Designing a minibinder for the trigger factor FKBP-type domain

A tyrosine on a loop is the landmark of this site on the FKBP-type PPIase domain of trigger factor from Mesoplasma florum. It shares the surface with several phenylalanines and with loops that offer their backbone for hydrogen bonding.

Target sequence: GDIVTFDFKGFMNGEAFKGGEAKGHKLVIGSNQFIPGFEDSMIGLGLGEAKIDVTFPEGYTPELANKPATFELNIIEVKARELP

Starting binder, 77 residues: STPVERFEAMMNRMFAAAEKSDDELATFKITFHRIFVRYFRGYAKAEGLGIEKLSEDAVFAKAMKFFRRELKKYLNQ

That tyrosine is the target's Y60. The binder lays helix 2 across the site, while helix 3 meets the target loop from P57 to Y60. All structures and binding outcomes here are computer predictions, not measurements. Each variant is made from the working design, the best so far, and compared with it.

1. What does R38T do in helix 2? It makes binding much less likely, by the model. R38 only grazes the target's S31 and N32, yet the threonine variant cannot be placed reliably. Such light contact does not explain so large a drop.

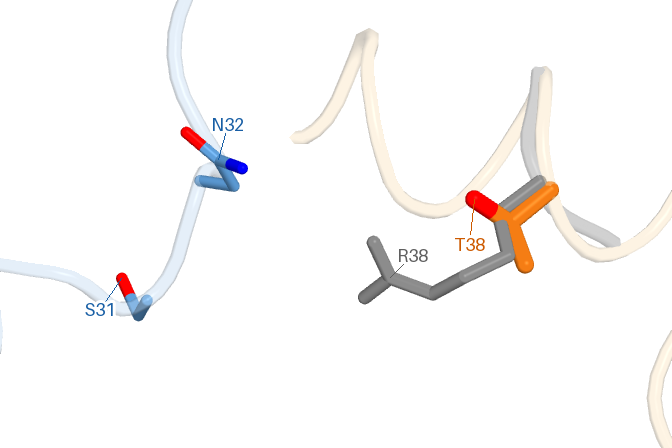
R38T is overlaid on the earlier pose near target S31 and N32, with the old side chain gray, the new one orange and target residues blue. In every panel, a dashed line is a polar contact in that particular model; the text counts only contacts that most of the models share.

2. How does F60A fare in helix 3? The model finds it far less likely to bind. The binder's F60 rests against target G59 and Y60, and with alanine no dependable pose emerges. A methyl group is probably too small to cover this loop.

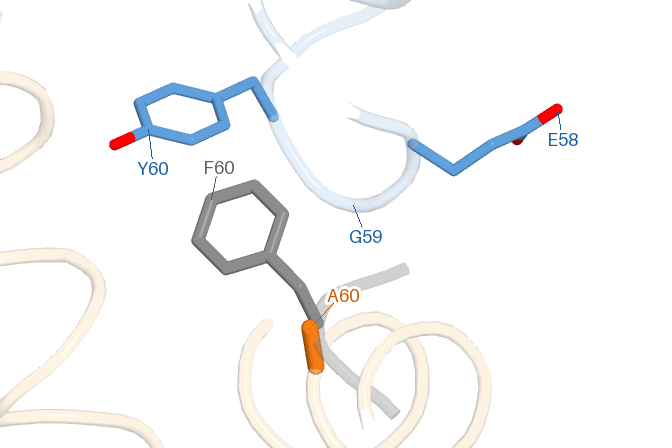
F60A is shown with target E58, G59 and Y60.

3. What follows from A26Y+T31K in helix 2? Predicted binding becomes much less likely. A26 brushes target K18 and G19, while T31 nestles against target F8, H25 and F34; the variant has no clear placement. Lysine's charge may suit those rings poorly, or tyrosine may crowd the loop, but neither effect is isolated.

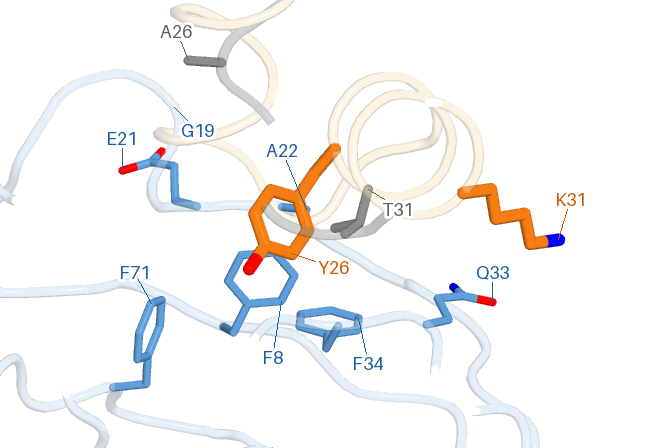
A26Y+T31K is overlaid on the earlier pose near target F8, G19, Q33 and F34.

4. What happens with D57N in helix 3? The modelled chance of binding falls steeply. D57 lies against target P57, and the complex becomes uncertain with asparagine. Since the two side chains are similar in shape, the negative charge may matter, though this contact does not show why.

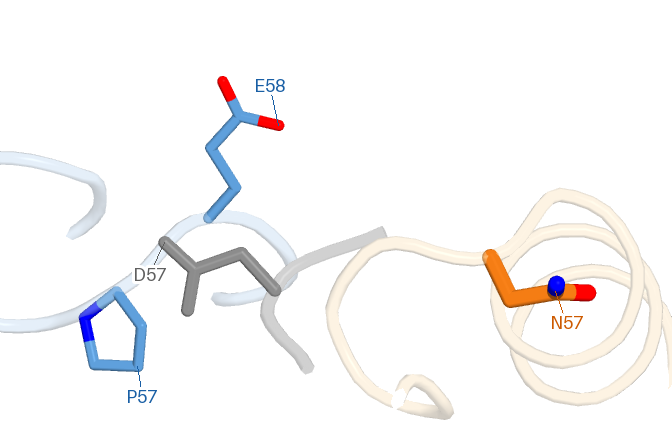
D57N is overlaid on the earlier pose beside target P57 and E58.

5. And D57P at the same position? It too is far less likely to bind in the model, with no trustworthy pose to show the contact with target P57. Proline restricts the backbone, but the loss of aspartate's carboxylate could account for both results.

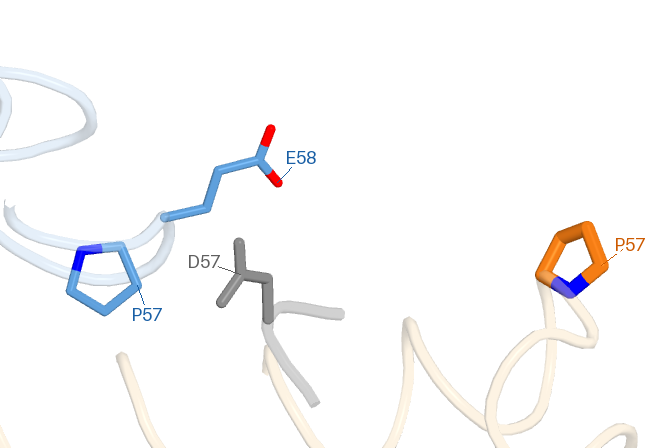
D57P is laid onto the earlier pose beside target P57 and E58.

6. What comes of T27S+I30L in helix 2? The model rates binding much less likely. T27 hydrogen bonds to the backbone of target G19, and I30 fits against target F34 and F56 while bonding backbone to backbone with target I35. The variant finds no convincing position. Both mutations remove a branch next to the backbone, so shape may matter at either site.

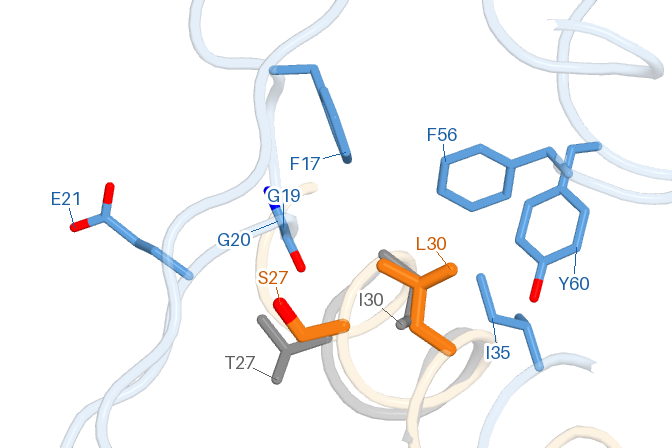
T27S+I30L is overlaid on the earlier pose near target G19, I35, F56 and Y60.

7. What does K29L change in helix 2? The variant is far more likely to bind, by the model, and becomes the working design. Leucine keeps lysine's backbone hydrogen bond to target Y60 and adds packing against it, plausibly because a compact nonpolar group suits the ring. Elsewhere, binder D22 meets target T61, binder I30 reaches target F8, and binder T27 gains a backbone bond to target G19. Binder D57 leaves target P57.

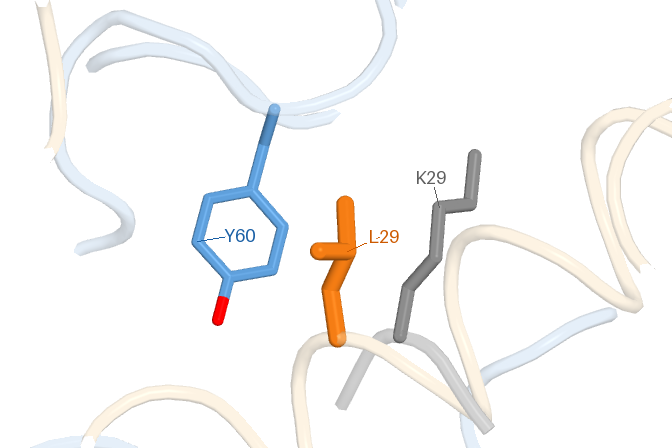
K29L is shown beside target Y60.

8. How does R34Y+M64E compare? Its predicted chance of binding is far lower. In helix 2, R34 hydrogen bonds to target N32, pairs its backbone with target Q33, and lies along both as well as F34 and P36. In helix 3, M64 covers target G59. No reliable complex remains, and either losing arginine's reach or adding glutamate's charge could be responsible.

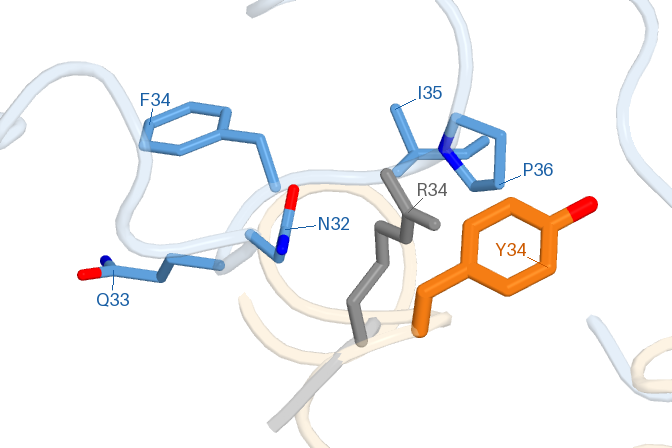
R34Y is overlaid on the earlier pose near target N32, Q33, F34 and P36.

9. What about I35L in the binder's helix 2? Binding is much less likely, according to the model. The isoleucine leans on target Q33, whereas leucine leaves the pose unresolved. The two have the same size and similar greasiness, which suggests that branching matters.

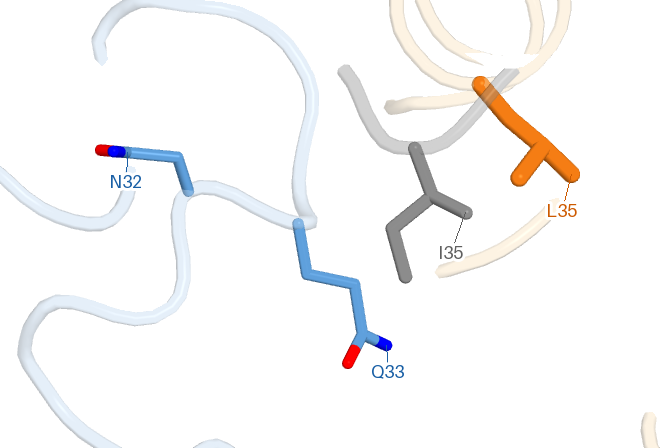
Binder I35L is overlaid on the earlier pose beside target N32 and Q33.

10. Where does F60H lead? It gives a design modelled as far less likely to bind. From helix 3, F60 now spans target P57, G59 and Y60, and histidine yields no settled arrangement. Taken with F60A, this suggests a need for a large nonpolar surface.

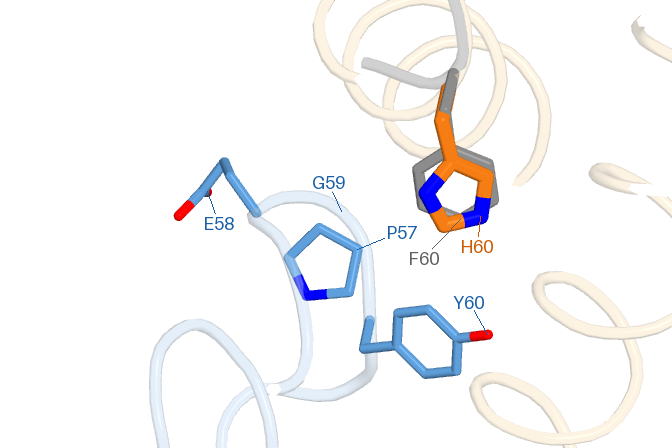
F60H is overlaid on the earlier pose near target P57, G59 and Y60.

11. What is the effect of L29F? The model makes it much less likely to bind. Phenylalanine retains both the packing and the backbone hydrogen bond with target Y60. However, binder D22 and I30 lose touch with target T61 and F38 respectively, and binder T31 loses a backbone bond to target Q33. The bulkier ring may shift helix 2, though the local contacts give no explanation.

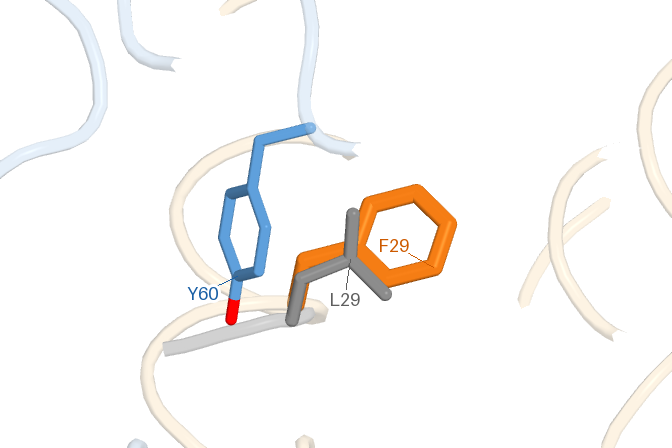
L29F is shown beside target Y60.

12. How does the model judge F32Q in helix 2? It is more likely to bind and becomes the working design. Phenylalanine presses on target Q33, which glutamine only skims. Binder D22 also parts from target T61, and binder I30 from target F8 and F38. These losses do not explain the gain; a polar side chain may simply suit this position better.

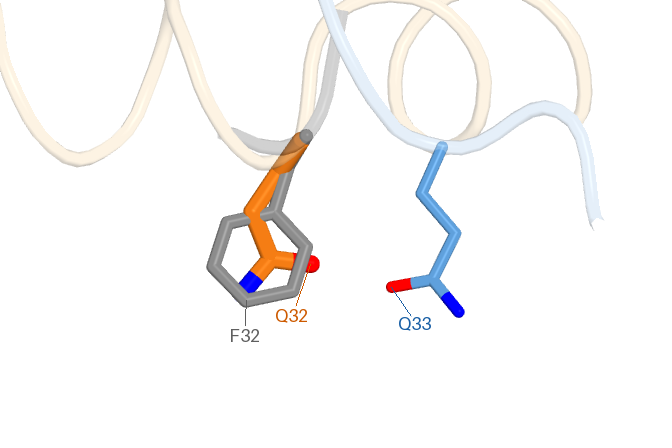
F32Q is shown beside target Q33.

13. What does A26I+Q32N bring? The predicted likelihood of binding rises, and both mutations join the working design. Alanine contacts only target G19, while isoleucine also reaches target K18 and L64. The binder's N32 skims target Q33 just as glutamine does. Better filling at position 26 is a plausible cause, but the two mutations are not separated.

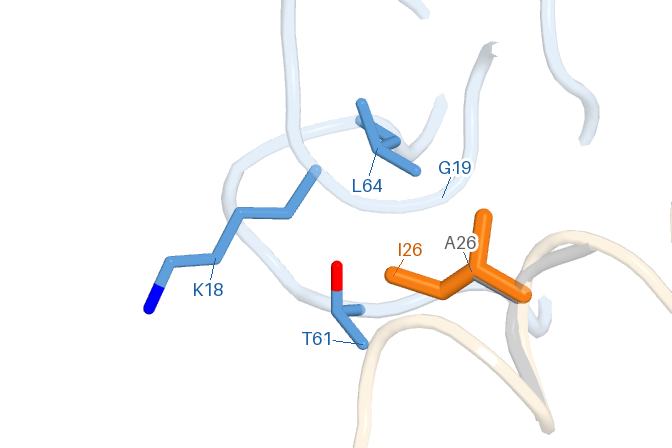
A26I is shown with target K18, G19, T61 and L64.

14. Does I26V alter the picture? It is about as likely to bind, by the model, so I26 stays. The shorter valine keeps target G19 and L64 but gives up target K18, suggesting that this extra reach matters little.

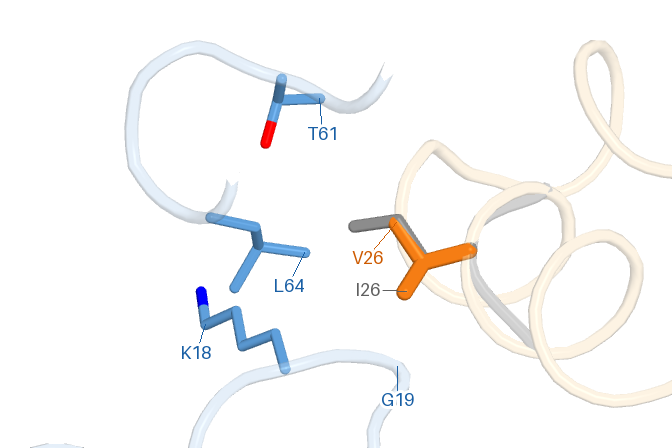
I26V is shown with target K18, G19, T61 and L64.

15. What happens with D23H, early in helix 2? The modelled prospect of binding is essentially unchanged, and D23 remains. Both side chains rest on target K18, so a negative charge beside that lysine appears dispensable.

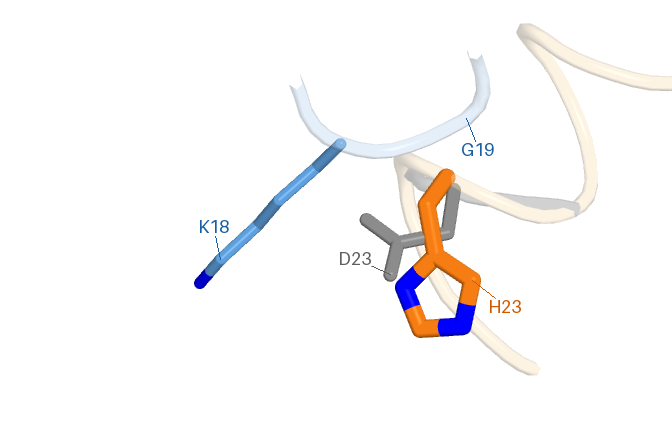
D23H is shown beside target K18 and G19.

16. How does I30R+N32H fare in helix 2? It is predicted to be far less likely to bind. I30 sits among target F8, F56 and F71, while binder N32 hardly meets target Q33. The variant has no credible pose. Forcing a charge into that aromatic pocket is the likelier cause, although histidine may contribute.

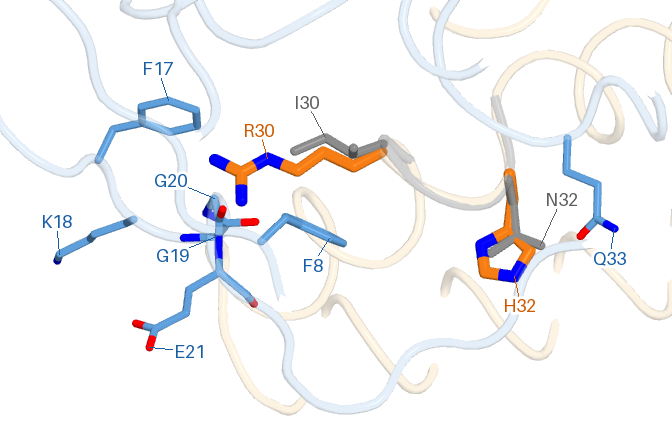
I30R+N32H is overlaid on the earlier pose near target F8, F17, G19 and Q33.

17. What does R38K do? The model sees binding as about equally likely, and the working design keeps R38. Arginine now hydrogen bonds to the backbone of target N32, whereas lysine makes no lasting contact. Given the R38T result, length or positive charge may count for more than that bond.

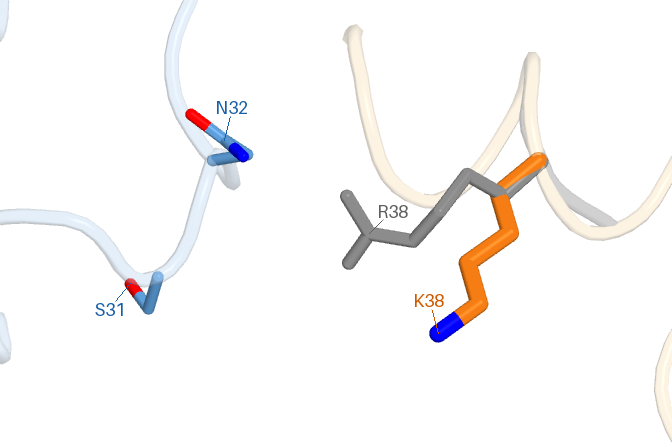
R38K is shown beside target S31 and N32.

18. What comes of T31I? The predicted chance of binding stays about level, so T31 is retained. Isoleucine keeps the contacts with target F8, H25 and F34 and adds backbone hydrogen bonds to target Q33 and F34, while binder I30 also meets F34. The added contacts bring no clear benefit, and either branched side chain seems to fit.

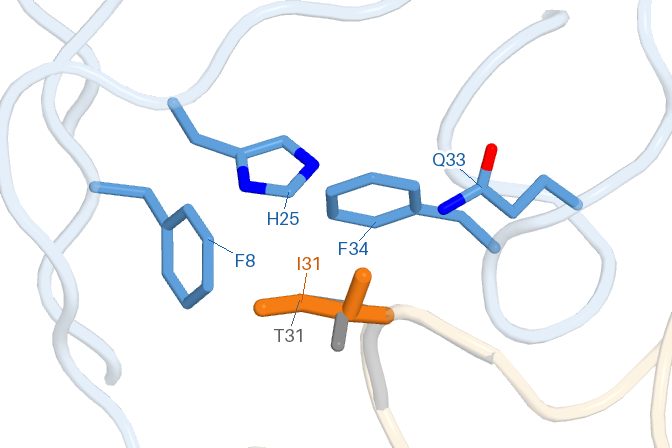
T31I is shown with target F8, H25, Q33 and F34.

Which design ranks highest overall? It is variant 13, which carries A26I+K29L+F32N relative to the start and is far more likely to bind, by the model, with a confidently predicted interface.

Final sequence: STPVERFEAMMNRMFAAAEKSDDELITFLITNHRIFVRYFRGYAKAEGLGIEKLSEDAVFAKAMKFFRRELKKYLNQ

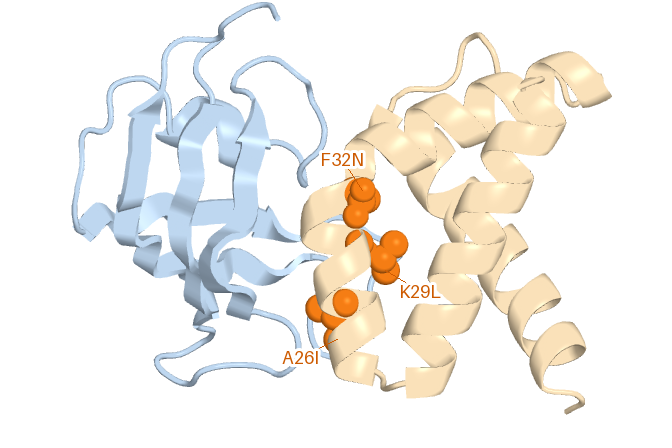
The final complex shows the target in pale blue and the binder in pale orange, with side chains that differ from the start as orange spheres.

What does this target want from a binder? The predictions favor a helix with closely fitted nonpolar side chains: leucine at 29 against target Y60, isoleucine at 30 among target F8, F56 and F71, and isoleucine or valine at 26 near target G19 and L64. Threonine or isoleucine serves at 31. Binder T27, H33 and R34 supply hydrogen bonds to the target's loops, though none is tested alone.

Around this core, the model prefers a polar amide at binder position 32, isoleucine at 35, a long basic residue at 38, aspartate at 57 and phenylalanine at 60, while position 23 accepts aspartate or histidine. It disfavors lysine or phenylalanine at 29, leucine at 35, threonine at 38, asparagine or proline at 57, and smaller or more polar residues at 60. Charges facing the aromatic pocket from 30 or 31 also look best avoided, although that evidence comes only from paired mutations.